# Shaping a nanobody against bacterial acylphosphatase

The surface this nanobody covers on bacterial acylphosphatase consists of an exposed helix, the loops beside it and part of a second helix. All structures and outcomes here are predicted, and none comes from measurement.

Target sequence: MHCLKAVVKGKVQGVYFRDFTRTQAIRLGLCGYAQNLESGTDVEVIAEGDKDILLEFLKLLRSGPPHAEVQEVEVSWSSTNGNYGDFHIKY

Starting nanobody: EVQVVESGGGLVQPGGSLRLSCAASGFTKGNPFPVKGWYRQAPGNQHERVAIITINGRTFYPDSVKGRFTISRDNAKNTGYLQMNSLKSEDTAVYYCATFIVLNPWGVKSYWGQGTQVTVSS

Co-folded model of the target and the binder:
Amino acid sequence: MHCLKAVVKGKVQGVYFRDFTRTQAIRLGLCGYAQNLESGTDVEVIAEGDKDILLEFLKLLRSGPPHAEVQEVEVSWSSTNGNYGDFHIKY
Amino acid sequence: EVQVVESGGGLVQPGGSLRLSCAASGFTKGNPFPVKGWYRQAPGNQHERVAIITINGRTFYPDSVKGRFTISRDNAKNTGYLQMNSLKSEDTAVYYCATFIVLNPWGVKSYWGQGTQVTVSS
Repeated sequence: MHCLKAVVKGKVQGVYFRDFTRTQAIRLGLCGYAQNLESGTDVEVIAEGDKDILLEFLKLLRSGPPHAEVQEVEVSWSSTNGNYGDFHIKY
Repeated sequence: EVQVVESGGGLVQPGGSLRLSCAASGFTKGNPFPVKGWYRQAPGNQHERVAIITINGRTFYPDSVKGRFTISRDNAKNTGYLQMNSLKSEDTAVYYCATFIVLNPWGVKSYWGQGTQVTVSS
């Protein structure tokens, strides 16, 4: 199982980005979380699943919901034994 | 009003089988095809997902149940199923069915039943 860590930079807080992320993760069967970062602008996303599904998920994160302006996505990959039982918004 | 009702729980011996059902009703017309999941919670633990079937029919299981549990659905009846084989005492929990309705790209509603008890003991 693979883990994707994405730091999404741009205008992505206060534009339903975490809700968008959770909706797509549920649709794709992924577990993890989305969290607004202290920067006031950026969002951290952790997702666990199959690599091909995570690549599809990453494309969705790069697009974002209609009012988001995604400027950059910093990506890190790792292996995991499954640390999450759902996909949630972390506050 | 959407309602979700689980059934099929009970007491079984180790190595036994159960089939859980998840009847969902009250969907409005035009709703997208739902995503269904089965979750369980043992006393003192957080819930864990034991199966999900996505909108495209792909299924996912954690290693703890992979090869023993099978999720399926009957869209004509708005019903989901969990076939549980080779049951172990560790599988003892309340099992919940969740139905997720994707309203738009950033909106999902979740509906949960009240749970059905599965007890695996000698």

Numbering runs sequentially along each chain, without an antibody scheme. The binder's CDR3 loop lies along the target from Y16 to I26, CDR2 meets target G29, D50, D52 and I53, and framework R49 hydrogen-bonds to the backbone of target G29. Each round mutates the template, the best binder so far, which is replaced only when a variant is predicted to improve on it.

## CDR3 along the helix

Q: In round 1, would W106N be expected to raise or lower binding relative to the template?

A: Lower it, most likely. Binder W106 rests against target Y16, D19, F20 and P66, while the variant has no reliable modelled placement. A small polar asparagine probably cannot cover this largely aromatic patch.

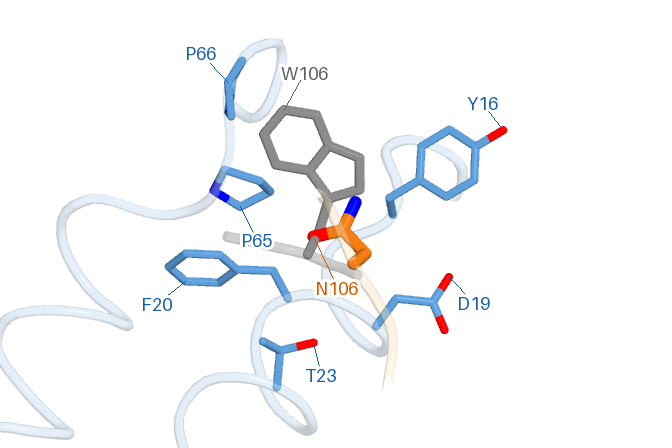
W106N near target Y16, F20 and P66, with the old side chain gray, the new one orange and target residues blue. In every panel, a dashed line is a polar contact in that particular model; the text follows the consensus of the predictions, so the two can differ.

Q: What would you expect from T54S with W106F in round 2?

A: Expect roughly unchanged binding, so the template stays. CDR2's T54 only grazes target R27, L28 and G29. Phenylalanine may preserve some of W106's aromatic packing, but the variant's placement is uncertain and neither mutation is tested alone.

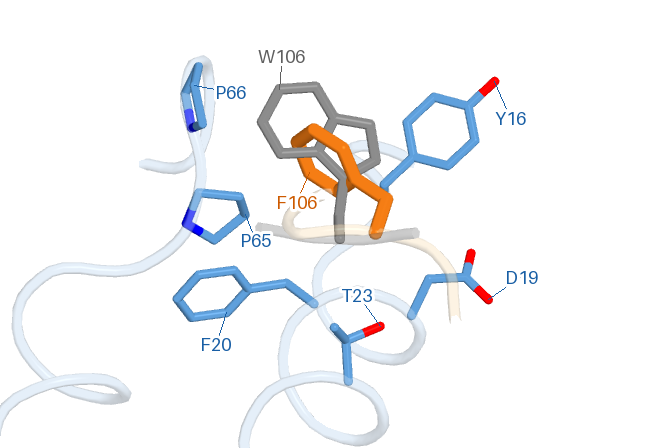
W106F near target Y16, D19, F20 and P66.

Q: Could N104D weaken the interaction in round 3?

A: Yes, it is predicted to. Binder N104 only brushes target T23, and the variant cannot be placed reliably, so the contacts do not explain the loss.

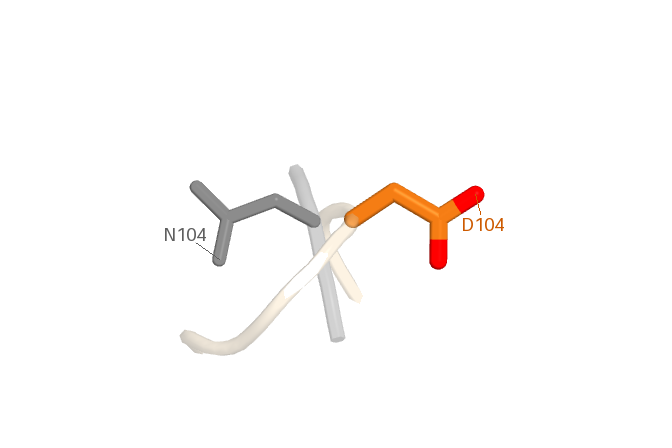
N104D, with no target residue close enough to draw.

## CDR2 and CDR3 across the site

Q: Would F60M with V108S be expected to raise or lower binding in round 4?

A: Lower it, most likely. CDR2's F60 lies against target G29, and CDR3's V108 against target T23 and I26. The variant has no dependable pose. Losing either the flat ring or the branched nonpolar side chain could cost packing.

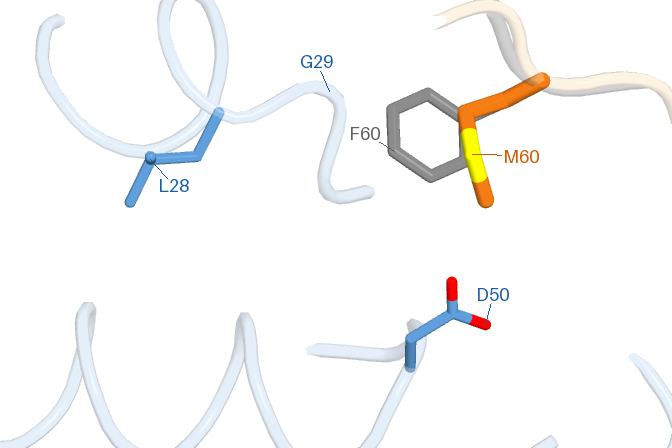
F60M laid onto the template's pose, near target L28, G29 and D50.

Q: What would you expect from P105K in round 5?

A: Expect weaker binding. Binder P105 sits against target F20, and its backbone hydrogen-bonds to target Q24. A long, charged lysine may suit this spot poorly, though its contacts cannot be modelled with confidence.

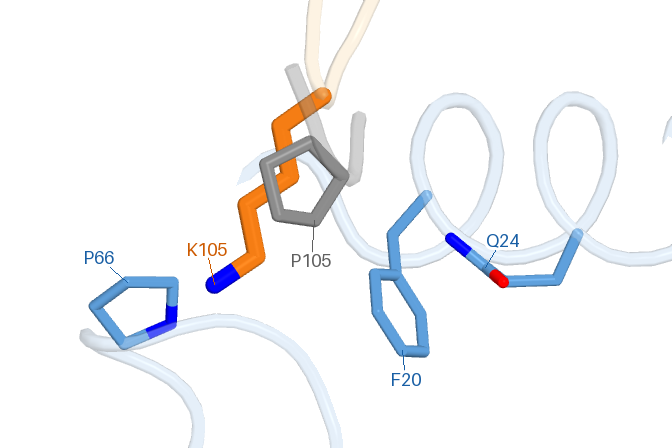
P105K near target F20, Q24 and P66.

Q: Could R58L weaken the interaction in round 6?

A: Yes, weaker binding is predicted. CDR2's R58 forms salt bridges with target D50 and D52 and leans on I53. The variant's pose is unresolved, but leucine offers those acids no polar partner, a plausible cause.

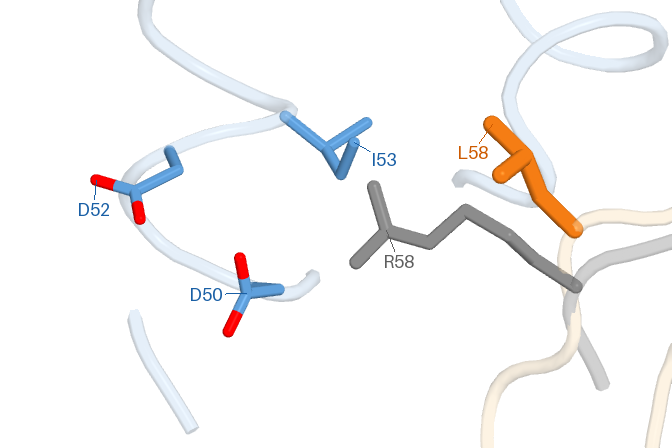
R58L near target D50, D52 and I53.

## The CDR3 tip and its flanks

Q: Would W106G be expected to raise or lower binding in round 7?

A: Lower it, most likely. Glycine removes the rings that cover target Y16, D19, F20 and P66, and no trustworthy pose emerges. As with asparagine, lost aromatic packing is the probable reason.

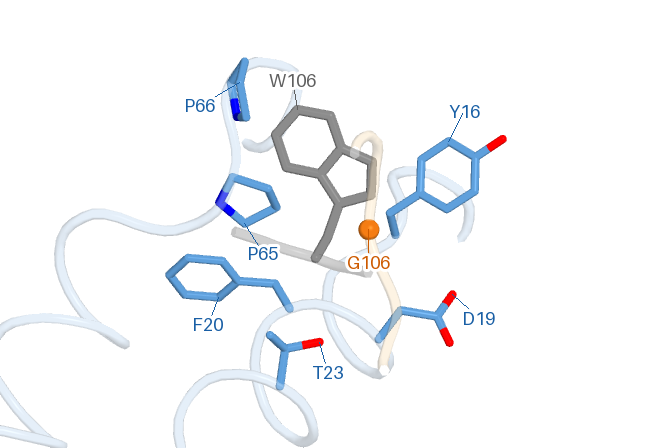
W106G laid onto the template's pose, near target Y16, F20 and P66.

Q: What would you expect from V108D in round 8?

A: Expect weaker binding. Valine's packing against target T23 and I26 gives way to an uncertain placement. Aspartate is costly to strip of water and probably suits this partly nonpolar surface badly.

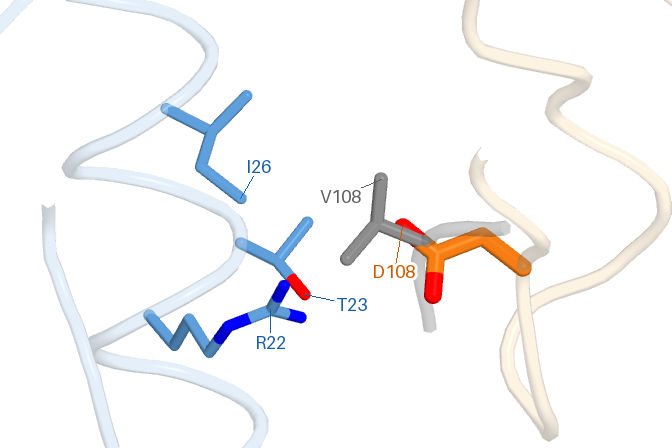
V108D laid onto the template's pose, near target R22, T23 and I26.

Q: Could P105Y weaken the interaction in round 9?

A: Yes, that is the prediction. Proline contacts target F20 and Q24, whereas the tyrosine variant finds no convincing pose. Its ring may be too bulky here, despite the aromatic neighbour.

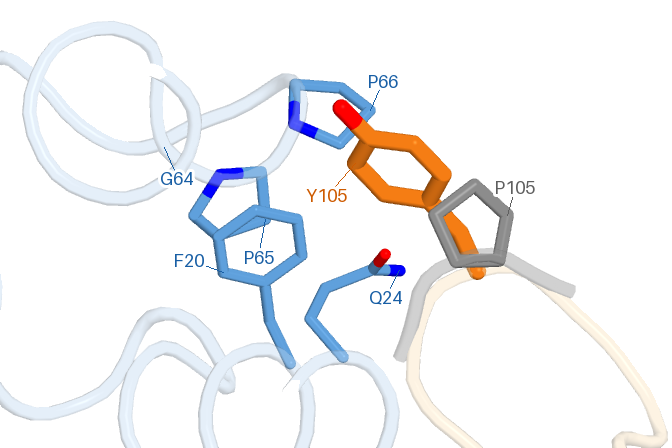
P105Y near target F20, Q24 and P66.

Q: Would P105R be expected to raise or lower binding in round 10?

A: Lower it, most likely. The contacts with target F20 and Q24 again give way to an unreliable placement. Lysine, tyrosine and arginine are all larger than proline, which suggests that size matters.

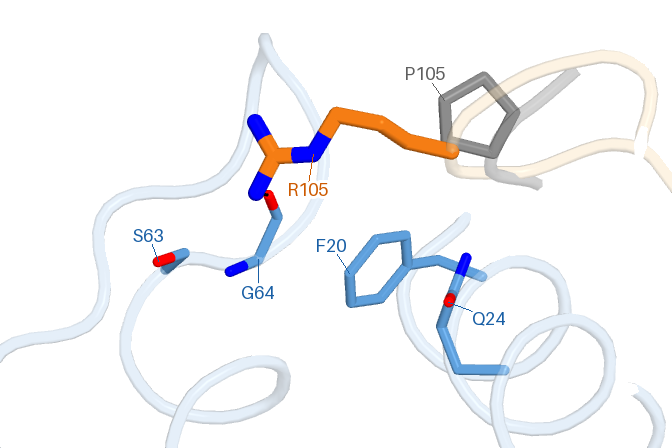
P105R near target F20, Q24, S63 and G64.

Q: What would you expect from G107E in round 11?

A: Expect stronger binding, probably, and G107E enters the template. Both residues hydrogen-bond to target T23 through their backbone, so the contacts do not explain the gain. Replacing flexible glycine may steady the loop.

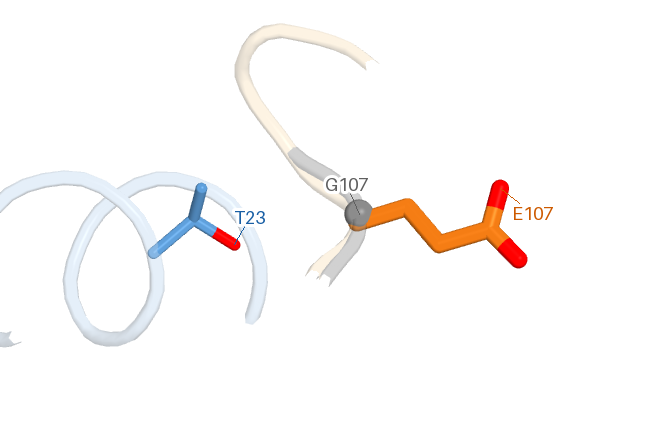
G107E beside target T23.

Q: Could P105S weaken the interaction in round 12?

A: Unlikely; it is predicted to strengthen it, and P105S is carried forward. Serine keeps the packing against target F20 and the backbone bond to Q24, while binder W106 gains a backbone hydrogen bond to target T23. A small residue free of proline's ring may let the loop settle against the helix.

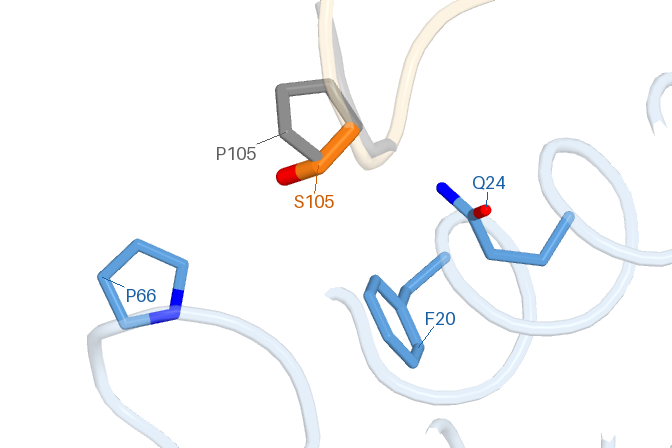
P105S near target F20, Q24 and P66.

Q: Would V102E be expected to raise or lower binding in round 13?

A: Lower it sharply, most likely. Binder V102 makes only glancing contact with target T23, and the variant cannot be positioned reliably. So slight a contact does not explain the drop; valine may help support CDR3's shape.

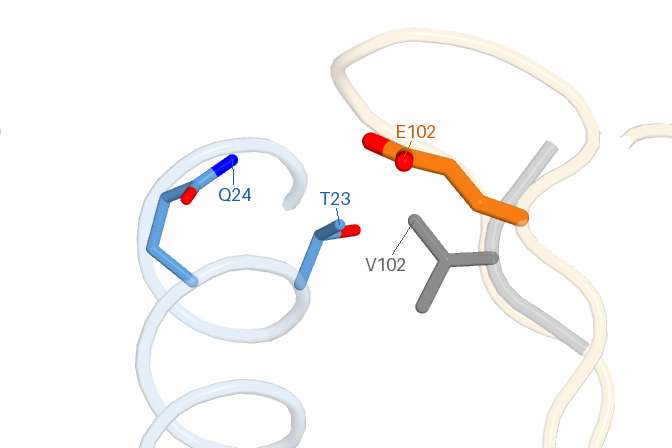
V102E near target T23 and Q24.

Q: What would you expect from S105R with V108I in round 14?

A: Expect weaker binding. Binder R105 keeps serine's contacts with target F20 and Q24 and adds hydrogen bonds to target S63 and the G64 backbone. Binder I108 meets target T23 and I26 as valine does. These contacts leave the loss unexplained. It fits a preference for small residues at 105, but either mutation could be responsible.

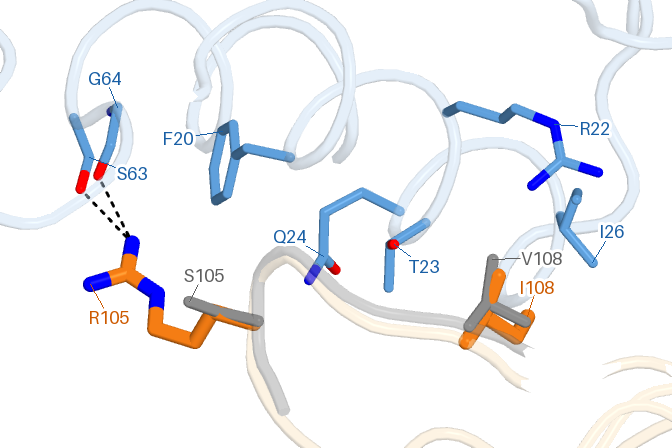
S105R and V108I near target F20, T23, Q24, I26, S63 and G64.

## The CDR2 edge

Q: Could R58Y with F60N weaken the interaction in round 15?

A: Unlikely; stronger binding is predicted, and both join the template. Going into this round, binder R58 only leans on target I53, without its original salt bridges. Y58 packs against target D50 and I53 and hydrogen-bonds to D50. Binder F60 touches target G29 and I53, whereas N60 has no lasting contact, and binder T54 now rests on target L28. Tyrosine's ring and hydroxyl seem suited to this mixed nonpolar and acidic patch, but the credit belongs to the pair.

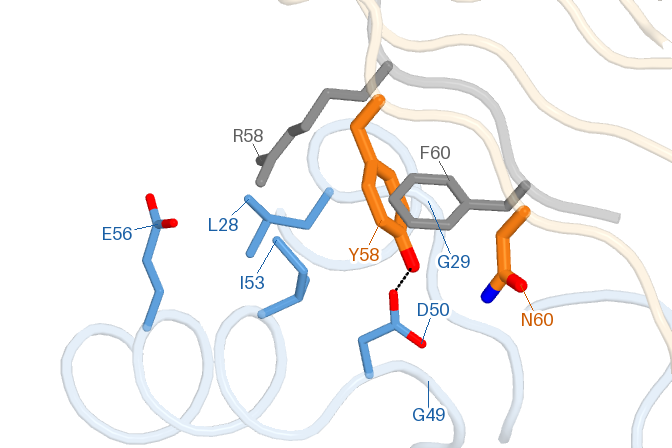
R58Y and F60N near target L28, G29, D50 and I53.

## The sides and base of CDR3

Q: Would V102E be expected to raise or lower binding on the updated template in round 16?

A: Lower it greatly, most likely. Binder V102 now lies against target R27, and the variant has no credible pose. Glutamate could in principle pair with arginine, but its poor showing on both templates suggests that valine's compact, nonpolar shape matters more.

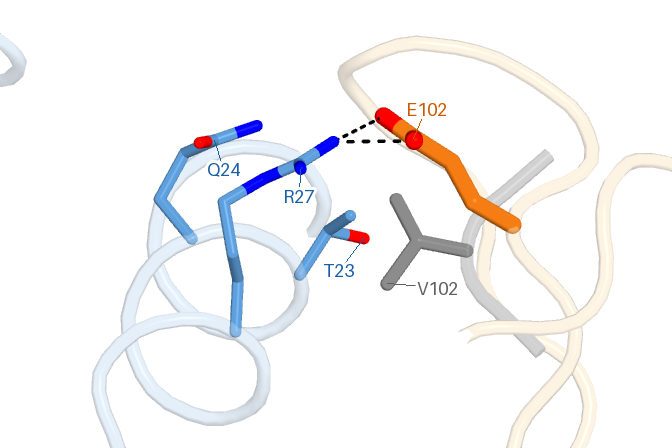
V102E near target T23, Q24 and R27.

Q: What would you expect from F100Y with S110K in round 17?

A: Expect much weaker binding. Binder Y100 keeps phenylalanine's packing against target I26 and adds a hydrogen bond to target D86. Binder K110 forms a salt bridge with D86, where serine has no stable contact. However, framework R49 trades its backbone hydrogen bond with target G85 for packing, and binder Y58 loses its bond to target D50. The new contacts may come at the price of a shifted interface.

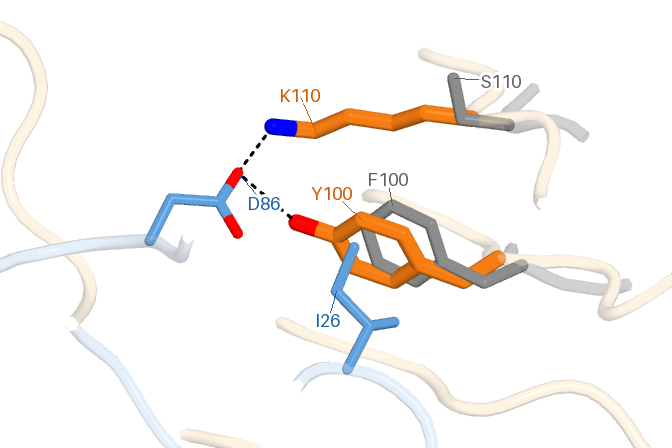
F100Y and S110K near target I26 and D86.

Q: Could S110K alone weaken the interaction in round 18?

A: Yes, a large loss is predicted. Neither serine nor lysine holds a target contact, yet the hydrogen bonds from binder R49 to target G85 and binder Y58 to target D50 vanish again. S110K is thus enough to do this damage, perhaps by altering how the nanobody sits.

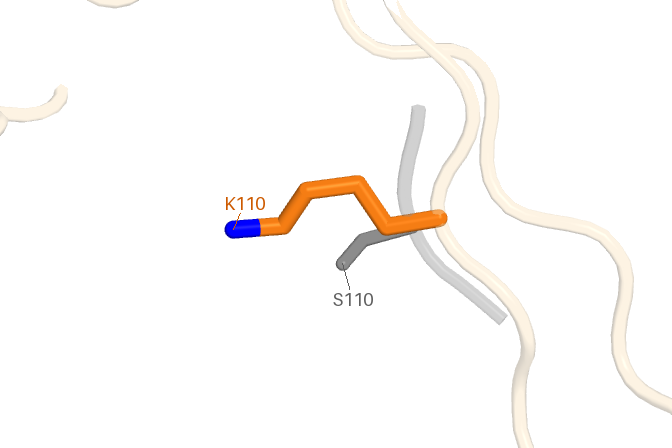
S110K, with no target residue close enough to draw.

## CDR3 at the aromatic patch

Q: Would W106G be expected to raise or lower binding on the current template in round 19?

A: Lower it severely, most likely. Binder W106 covers target Y16, D19 and F20 and bonds through its backbone to T23, while the glycine variant cannot be placed with confidence. The accumulated mutations apparently cannot make up for this side chain.

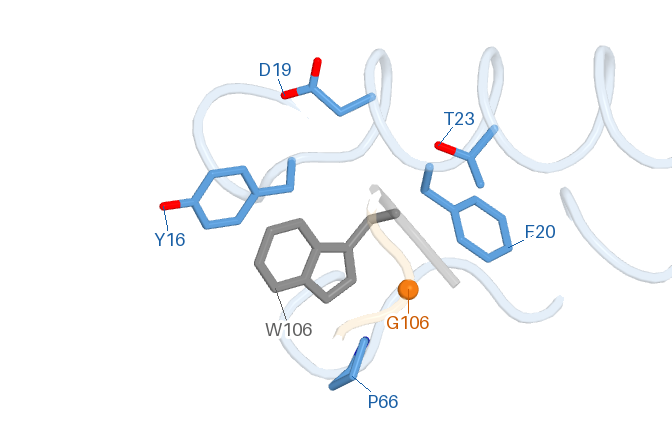
W106G laid onto the template's pose, near target Y16, D19, F20 and T23.

## The whole interface

The best design comes from round 15. It carries R58Y, F60N, P105S and G107E, has a confidently modelled interface, and is predicted to bind far better than the starting nanobody.

Final sequence: EVQVVESGGGLVQPGGSLRLSCAASGFTKGNPFPVKGWYRQAPGNQHERVAIITINGYTNYPDSVKGRFTISRDNAKNTGYLQMNSLKSEDTAVYYCATFIVLNSWEVKSYWGQGTQVTVSS

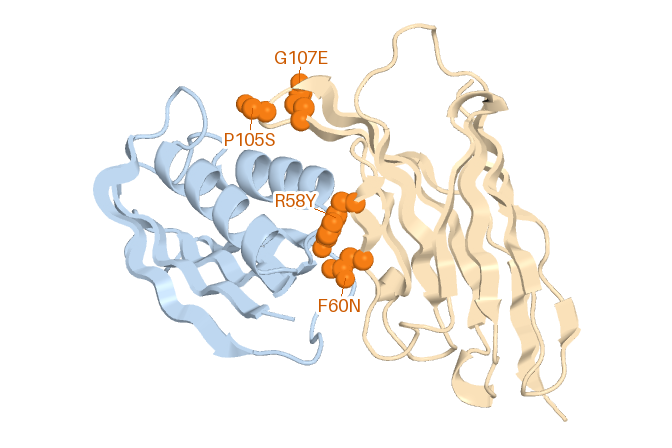
The final complex, with the target pale blue, the binder pale orange and side chains that differ from the start as orange spheres.

Along the target helix, the predictions favor an aromatic residue at binder position 106, with tryptophan the best supported. They favor a small serine at 105 and glutamate over glycine at 107, in a stretch whose backbone bonds to target T23 and Q24. The binder's nonpolar F100, V102 and V108 together cover target T23, I26 and R27.

At the neighbouring loops, they favor binder Y58 paired with N60, with the tyrosine packing on target I53 and offering D50 a polar partner. Binder I52 and T54 rest on target G29 and L28, while framework R49 bonds to target G29 and G85, and framework H47 to target D86.

The predictions argue against large side chains at 105, glycine or asparagine at 106, leucine at 58, lysine at 110, and acidic residues at 102, 104 or 108. They favor preserving the close packing and existing hydrogen bonds over simply adding polar contacts.